# An antibody against CciR, mutation by mutation

A tyrosine on a helix of CciR, a Burkholderiaceae protein, marked the middle of the site, with a second tyrosine on one side and a run of glutamates on the other.

Target sequence: MAYLISAQFHFELHRLALVPSRRAAHLLTPRQLECLTWVARGKTSAEIGEILGCSRYTVDYHIEEAMEALNIRSRTAAAVHATVQGIIKP

Starting antibody Fv: VH: QVQLQQPGAELVKPGASVKLSCKASGYTSDVDLMHWVKQRPGRGLEWIGRIDLDTGRPAYNEKFKSKATLTVDKPSSTAYMALSSLTSADSAVYYCARELFTKIAPPYYWGQGTTLTVSS VL: QAVVTQESALTTSPGETVTLTCRSSTGAVTESHYANWVQEKPDHLFTGLIGGTSNRVPGVPARFSGSLIGDKAALTITGGQTEDEAIYFCALRYGVRWVFGGGTKLTVL

Predicted complex (target, then binder):
Amino acid sequence: MAYLISAQFHFELHRLALVPSRRAAHLLTPRQLECLTWVARGKTSAEIGEILGCSRYTVDYHIEEAMEALNIRSRTAAAVHATVQGIIKP
Amino acid sequence: QVQLQQPGAELVKPGASVKLSCKASGYTSDVDLMHWVKQRPGRGLEWIGRIDLDTGRPAYNEKFKSKATLTVDKPSSTAYMALSSLTSADSAVYYCARELFTKIAPPYYWGQGTTLTVSS
Amino acid sequence: QAVVTQESALTTSPGETVTLTCRSSTGAVTESHYANWVQEKPDHLFTGLIGGTSNRVPGVPARFSGSLIGDKAALTITGGQTEDEAIYFCALRYGVRWVFGGGTKLTVL
């Protein structure tokens, strides 16, 4: 019973995400997608900056722009949302 | 050396529109933002919004969203702020401030400001 | 809507150390607010001093330093000078948006 309810909920999120995820991916720059992918992998902005060759402030800027474009208030929620909708592949 | 050039003054009539310019020079940066700030005597500084000079994407203070429109001409590195339906409340000094993202926290470099006077 | 609060006025003397503070209505000021300090001198001369809480803008005298003290951002002027008489604004970042404090008028007597 709990598994079937969870699966039904997952299908509804995926169905809704197909249309918004295509629009949402169009709204994000390649750099924003990269930063959000590393957030989903559990990296800090400083660590992402080392990986991408930029400052943590640049990383924070890209993450905040992505959050604004997705209309999501936290970086963790933005990374989860992007993962569930198939915008990023962590 | 970072430099910002703004016209010193603009005089316009109520109800008109104006387009204020801010020309940037001396640029190399990962991210390059132009902020616009309003100053009236006794009212401090009000952040109007900013525009990404590379992407042209603006962000606005909600208070100014119906008043100000930010654009950029990328070839000339010139940011513009259009102010519409001008009233005496729009009389102020308007600054552009450049935020350059480097290896350290981005500093702000300020223009000298444009004094806008809305007078009949 | 966040409100950023500064002392309206402070007085110091040449050679003294003075600390200006910057408080957020939303809670403690953290590194995520990227506190910025800017100096306004006569004829609308604005000079950036500190960005990202503590990073001095190139060319700014070493007597200016930025930090977090308690729940606030702080600008400390160590060994203040008569030319430091000015209005000092802080700005805090909230997401993609910035909010300025009301400014502190520093008098050096």

Every structure and outcome here was computed, and no affinity was measured. Antibody residues are marked HC (heavy chain) or LC (light chain) and numbered sequentially along each chain; unmarked residues belong to CciR.

Initially, the HC loops gathered around Tyr57 and Tyr61, while arginines from both chains paired with Glu64, Glu65 and Glu68. Each round mutated the best design so far, the template, and was compared with it.

## Round 1: HC p.Val31Asn + p.Arg50Met

HC Val31 had packed against Tyr61, and HC Arg50 had formed a salt bridge with Glu65. The variant's predicted effect was to reduce binding sharply, so the template stayed. No reliable complex emerged. Methionine cannot pair with a carboxylate and asparagine is more polar than valine, so either mutation could have been responsible.

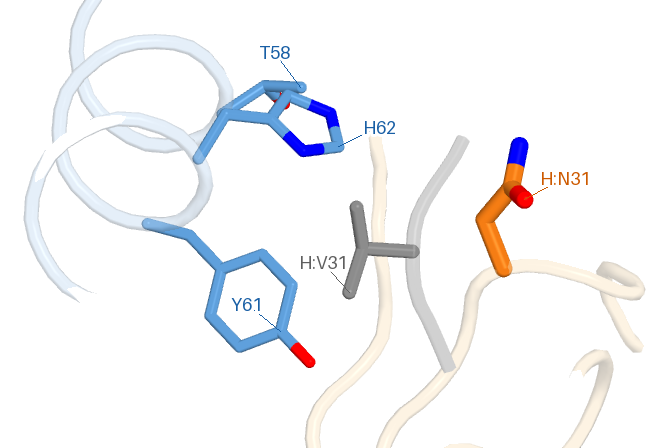
HC p.Val31Asn overlaid on the template's pose near Thr58, Tyr61 and His62, with the old side chain gray, the new orange and target residues blue. Throughout, dashed lines are the polar contacts of just the one model drawn; only those that persist from model to model count as bonds in the text.

## Round 2: HC p.Phe101Tyr + p.Ala105Gly + LC p.Val96Arg

HC Phe101 had rested against Tyr57, Thr58 and Tyr61, HC Ala105 against Tyr57, and LC Val96 against Glu64 and Glu68. Together, the mutations appeared to favor predicted binding, and the variant became the template.

HC Tyr101 kept the same partners, HC Gly105 only grazed Tyr57, and LC Arg96 formed salt bridges with Glu65 and Glu68. Placing a cation among acids plausibly helped, although LC Arg93 lost its bridge to Glu64.

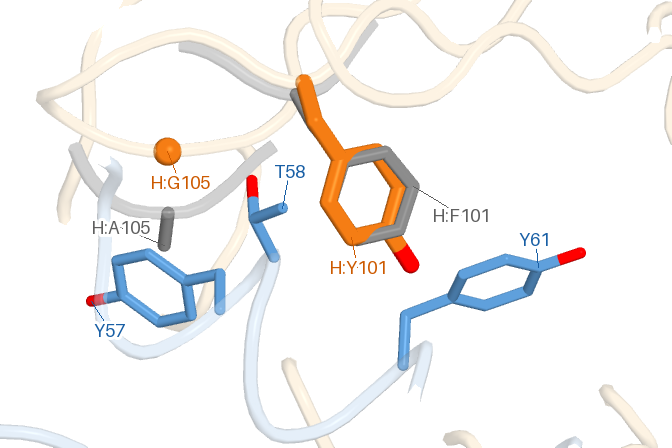
HC p.Phe101Tyr + p.Ala105Gly beside Tyr57, Thr58 and Tyr61.

## Round 3: HC p.Leu33Val + LC p.Gly95Arg

HC Leu33 had packed on Tyr61, while LC Gly95 had just brushed Glu64. Modelled binding remained comparable, and the template was kept.

HC Val33 still reached Tyr61. LC Arg95 paired with Glu68 and hydrogen-bonded to the Ile72 backbone, but approached Arg73. That repulsion, or the smaller valine, may have offset the gains.

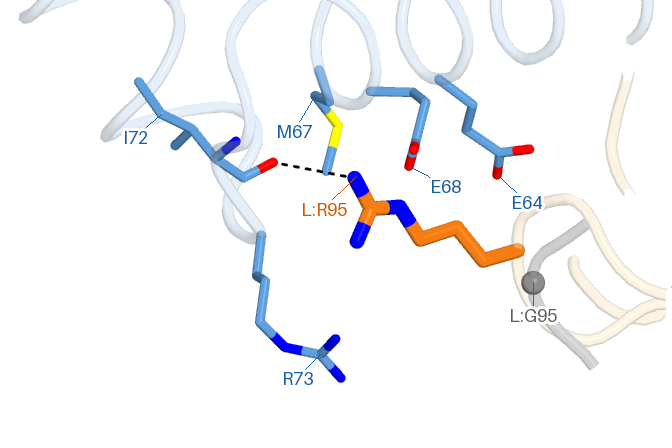
LC p.Gly95Arg near Glu68, Ile72 and Arg73.

## Round 4: HC p.Asp30Lys + p.Arg57Ile + LC p.Arg96His

HC Asp30 had touched Thr58, HC Arg57 had touched Ala69, and LC Arg96 had bridged Glu65 and Glu68. This combination badly hurt predicted binding and was dropped. Its placement was uncertain, but histidine, being shorter and mostly neutral, would probably replace arginine poorly among glutamates.

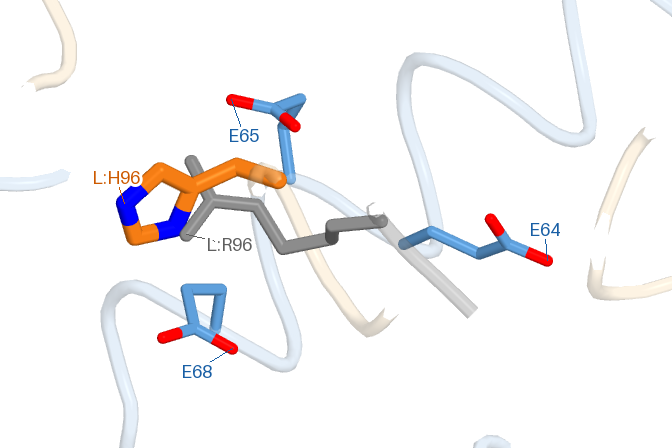
LC p.Arg96His beside Glu64, Glu65 and Glu68.

## Round 5: HC p.Leu33Tyr + p.Tyr101Leu

Both original residues had packed on Tyr61, and HC Tyr101 also on Tyr57 and Thr58. The pair probably left the antibody binding far less tightly, according to the prediction, and was discarded. No dependable pose was found. Moving a ring from one position to the other may have spoiled the fit around the target's tyrosines.

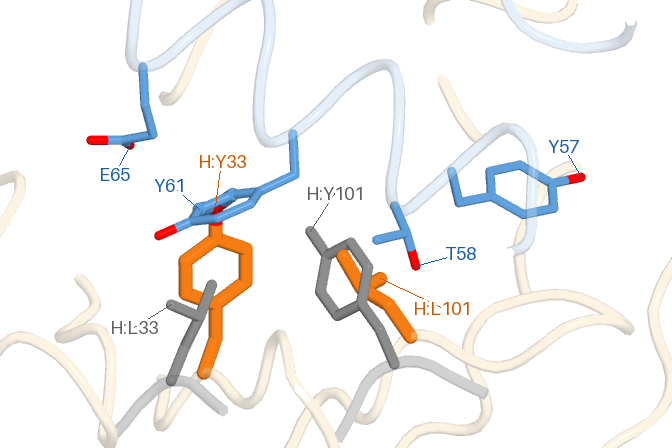
HC p.Leu33Tyr + p.Tyr101Leu near Tyr57, Thr58 and Tyr61.

## Round 6: HC p.Lys103Met + LC p.Gly95Arg

HC Lys103 had made glancing contact with Ser55, as had LC Gly95 with Glu64. Predicted affinity turned out higher, making this the template.

HC Met103 packed against Cys54, while LC Arg95 only skimmed Glu64 and Arg73. Elsewhere, HC Asp30 gained a salt bridge with Arg31 and a hydrogen bond to His62. Nonpolar methionine plausibly suited the cysteine better than lysine, though it was never tested alone.

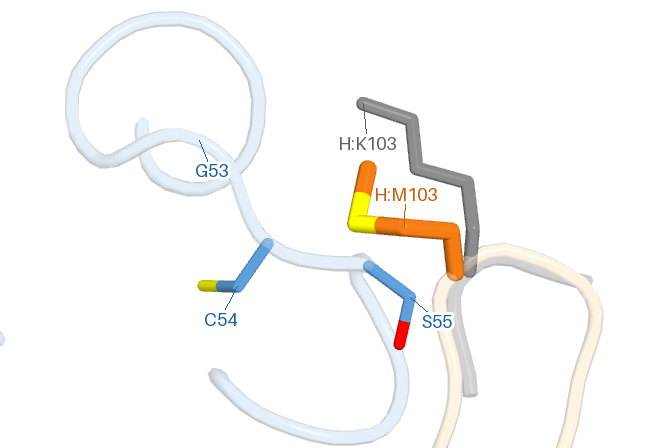
HC p.Lys103Met beside Gly53, Cys54 and Ser55.

## Round 7: HC p.Val31Tyr + p.Arg50Val + p.Arg57Ile

HC Val31 had contacted Tyr61 and His62, HC Arg50 had paired with Glu65, and HC Arg57 had hydrogen-bonded to the Leu27 backbone. The computed effect was a steep drop in binding, leaving the template unchanged. The complex could not be modelled convincingly. Aliphatic side chains cannot supply either arginine's polar bonds, and the tyrosine may have crowded the helix.

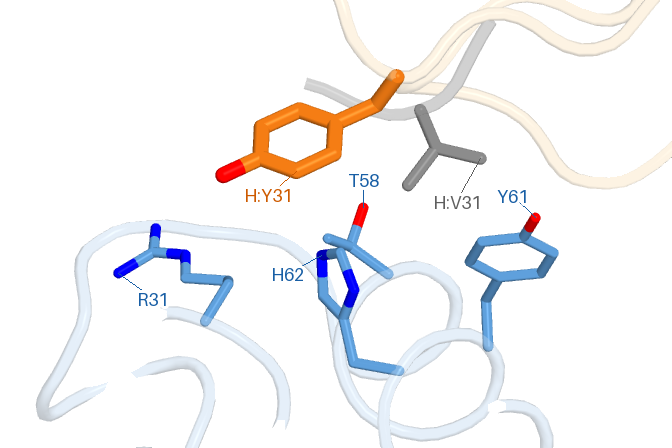
HC p.Val31Tyr overlaid on the template's pose near Thr58, Tyr61 and His62.

## Round 8: HC p.Leu33Asp + p.Tyr101Val + LC p.Gly52Ala

HC Leu33 and HC Tyr101 had covered Tyr61, the latter also Tyr57 and Thr58; LC Gly52 had grazed Tyr57. As a set, these appeared to disfavor predicted binding strongly and were abandoned. With no trustworthy pose, lost nonpolar packing around the tyrosines was only a likely explanation.

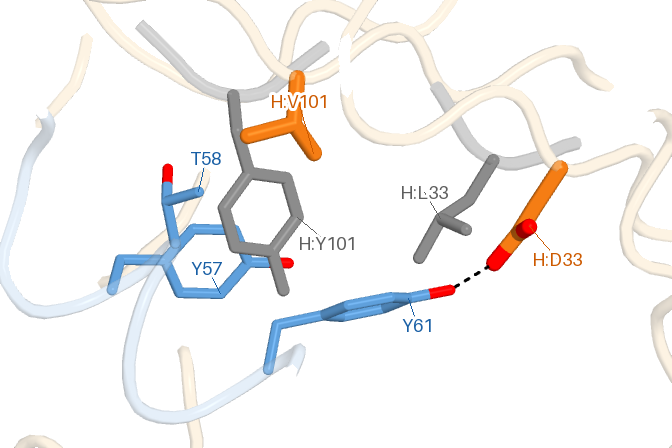
HC p.Leu33Asp + p.Tyr101Val near Tyr57, Thr58 and Tyr61.

## Round 9: HC p.Arg50Leu + p.Met103Tyr + LC p.Arg93Tyr

HC Arg50 had bridged to Glu65 and LC Arg93 to Glu64, while HC Met103 had packed on Cys54. Modelled binding deteriorated severely, and the template stood. The variant had no well-defined placement. Stripping positive charges from opposite the glutamates was a plausible cause, which left the effect of HC Tyr103 unresolved.

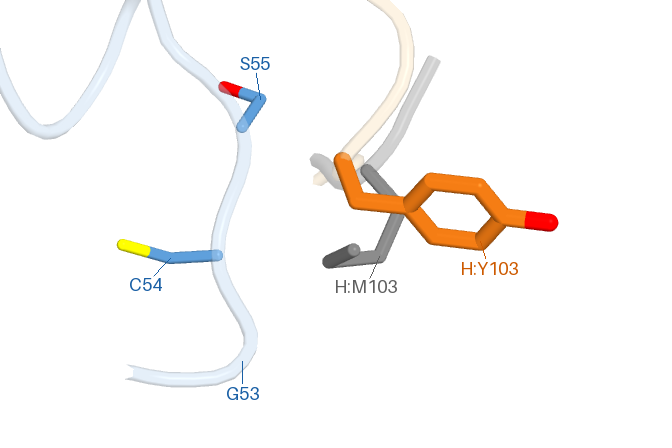
HC p.Met103Tyr overlaid on the template's pose beside Cys54 and Ser55.

## Round 10: HC p.Thr102Ser + LC p.Glu31Ile + p.Arg95Glu

The original contacts were all light: HC Thr102 with Ser55, LC Glu31 with Arg56, and LC Arg95 with Glu64 and Arg73. The mutations greatly hurt computed binding and were not kept. No credible complex resulted. Those faint contacts explained little, although the nearby glutamates might have repelled LC Glu95.

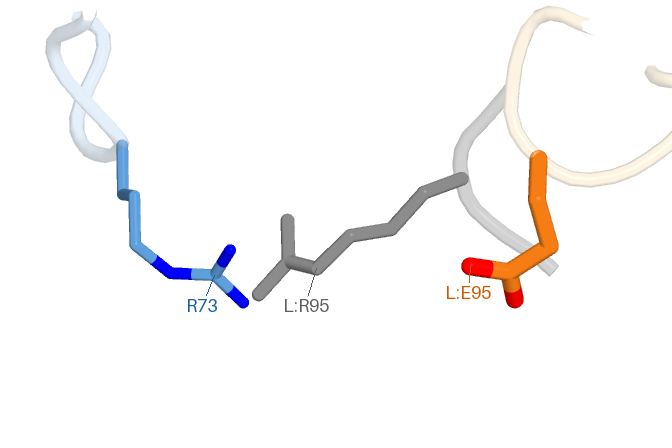
LC p.Arg95Glu near Arg73.

## Round 11: HC p.Ile104Gly + p.Pro107Val + LC p.His33Asn

None of these residues had touched the target consistently. The variant was expected to bind more tightly and became the template.

HC Gly104 just reached Tyr57, and the other new residues stayed clear. HC Tyr101 stopped packing on Tyr61, and LC Tyr34 and LC Asn55 lost hydrogen bonds to Asp60 and Tyr57, respectively. The contacts did not explain the gain; altered flexibility in the third HC loop was one possibility.

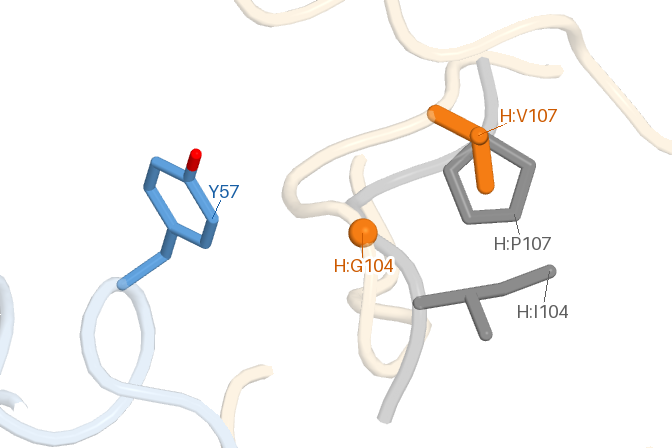
HC p.Ile104Gly + p.Pro107Val shown with Tyr57.

## Round 12: HC p.Arg57Val + LC p.Tyr34His + p.Arg96Asn

HC Arg57 had bonded to the Leu27 backbone, LC Tyr34 had packed on Tyr57, and LC Arg96 had paired with Glu65 and Glu68. Predicted affinity came out lower, so the template remained.

HC Val57 only brushed Glu65, LC His34 lost steady contact, and LC Asn96 scarcely reached the glutamates. The shorter side chains apparently could not span the same gaps.

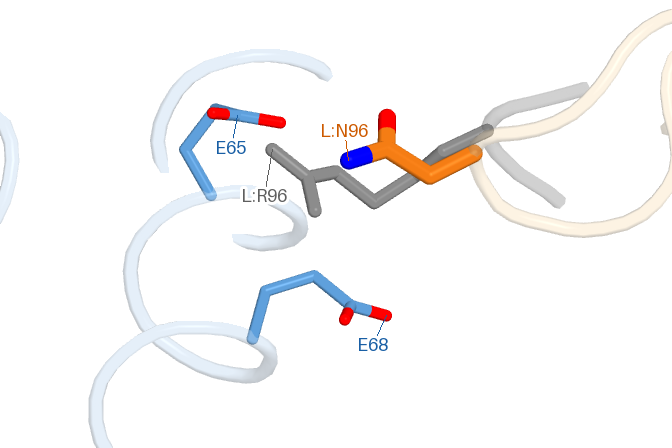
LC p.Arg96Asn near Glu65 and Glu68.

## Round 13: HC p.Tyr101Phe + LC p.Arg95Gly + p.Arg96Val

These mutations restored starting residues. HC Tyr101 had packed on Tyr57 and Thr58; by now both LC arginines bridged to Glu68, and LC Arg96 also to Glu65. Reverting them was predicted to reduce binding greatly, and the template was retained.

HC Phe101 kept its predecessor's partners and added Tyr61, but LC Gly95 lost contact and LC Val96 merely packed on Glu68. The missing salt bridges seemed the likelier cause.

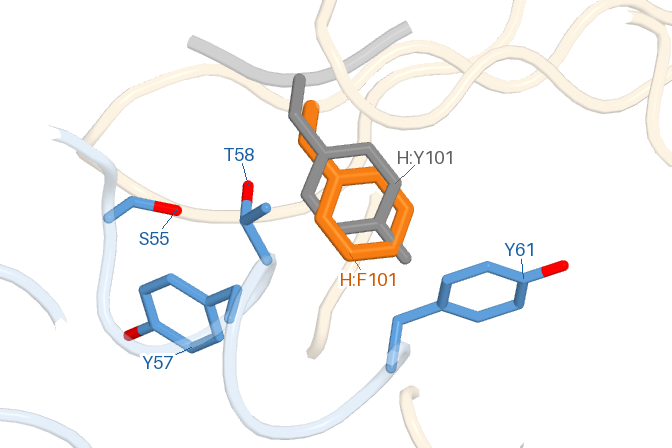
HC p.Tyr101Phe beside Tyr57, Thr58 and Tyr61.

## Round 14: HC p.Leu33Phe + p.Arg57Tyr + LC p.Tyr34Leu

HC Leu33 had contacted Tyr61, HC Arg57 the Leu27 backbone, and LC Tyr34 Tyr57. Jointly, the mutations appeared to disfavor modelled binding heavily and were rejected.

HC Phe33 still packed on Tyr61, but the other replacements lost their hold. HC Asp52 also lost its hydrogen bond to Tyr61, and HC Pro106 its packing on Tyr57, suggesting a wider disturbance.

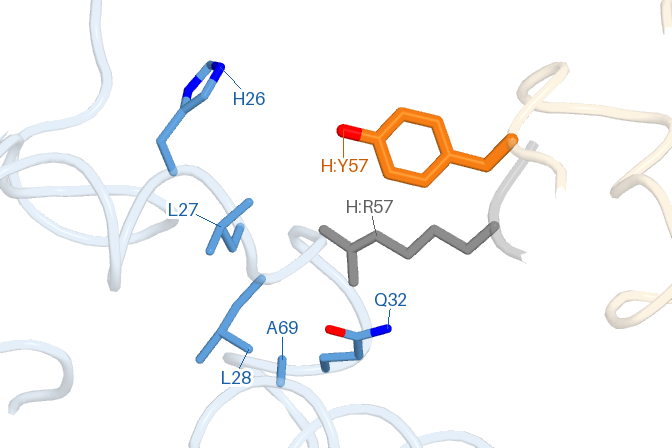
HC p.Arg57Tyr near Leu27, Leu28 and Ala69.

## Round 15: HC p.Val31Ile + p.Thr102Tyr + LC p.Arg96Pro

HC Val31 had packed on Thr58 and Tyr61, HC Thr102 had grazed Ser55, and LC Arg96 had bridged Glu65 and Glu68. Predicted binding deteriorated markedly, and the variant was set aside.

HC Ile31 additionally reached His62 and HC Tyr102 still only grazed Ser55, while LC Pro96 lost contact. Proline removed the charge and may also have distorted the loop.

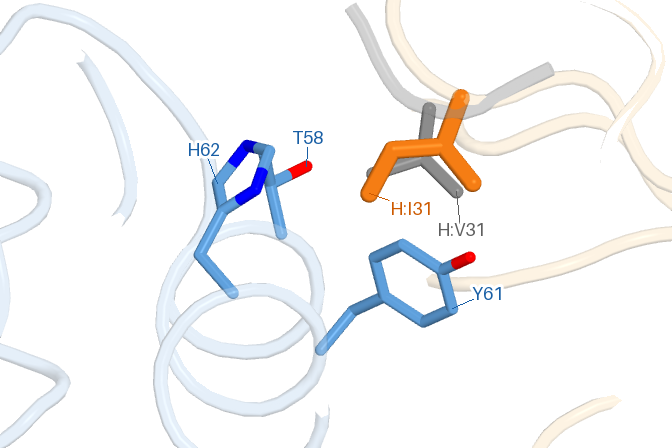
HC p.Val31Ile beside Thr58, Tyr61 and His62.

## What CciR wants from a binder

The best design came from round 11 and carried the mutations of rounds 2, 6 and 11. It was predicted to bind far better than the start, with a confidently modelled interface.

Final sequence: VH: QVQLQQPGAELVKPGASVKLSCKASGYTSDVDLMHWVKQRPGRGLEWIGRIDLDTGRPAYNEKFKSKATLTVDKPSSTAYMALSSLTSADSAVYYCARELYTMGGPVYYWGQGTTLTVSS VL: QAVVTQESALTTSPGETVTLTCRSSTGAVTESNYANWVQEKPDHLFTGLIGGTSNRVPGVPARFSGSLIGDKAALTITGGQTEDEAIYFCALRYRRRWVFGGGTKLTVL

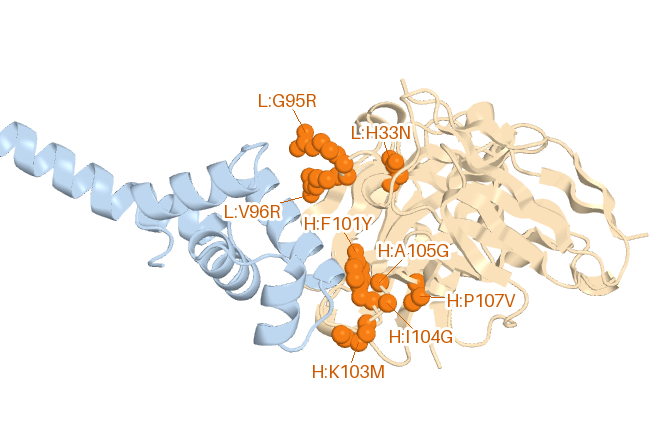
The final complex, with CciR pale blue, the antibody pale orange and side chains differing from the start as orange spheres.

Because mutations always came in groups, individual preferences remained inferences. The predictions favored long, positive side chains facing the glutamates: HC Arg50 at Glu65, LC Arg93 at Glu64, LC Arg96 at Glu65 and Glu68, and, less clearly, LC Arg95 at Glu68.

Around Tyr57, Thr58 and Tyr61, they favored rings at HC 101 and LC 34, modest aliphatic residues at HC 31 and HC 33, and packing from HC Pro106, with HC Asp52 hydrogen-bonding to Tyr61. At the edges, methionine at HC 103 suited Cys54, HC Asp30 complemented Arg31, and HC Arg57 reached the Leu27 backbone.

The predictions argued against removing the arginines, particularly HC Arg50 and LC Arg96, putting aliphatic residues at HC 101, or placing a ring or an acid at HC 33.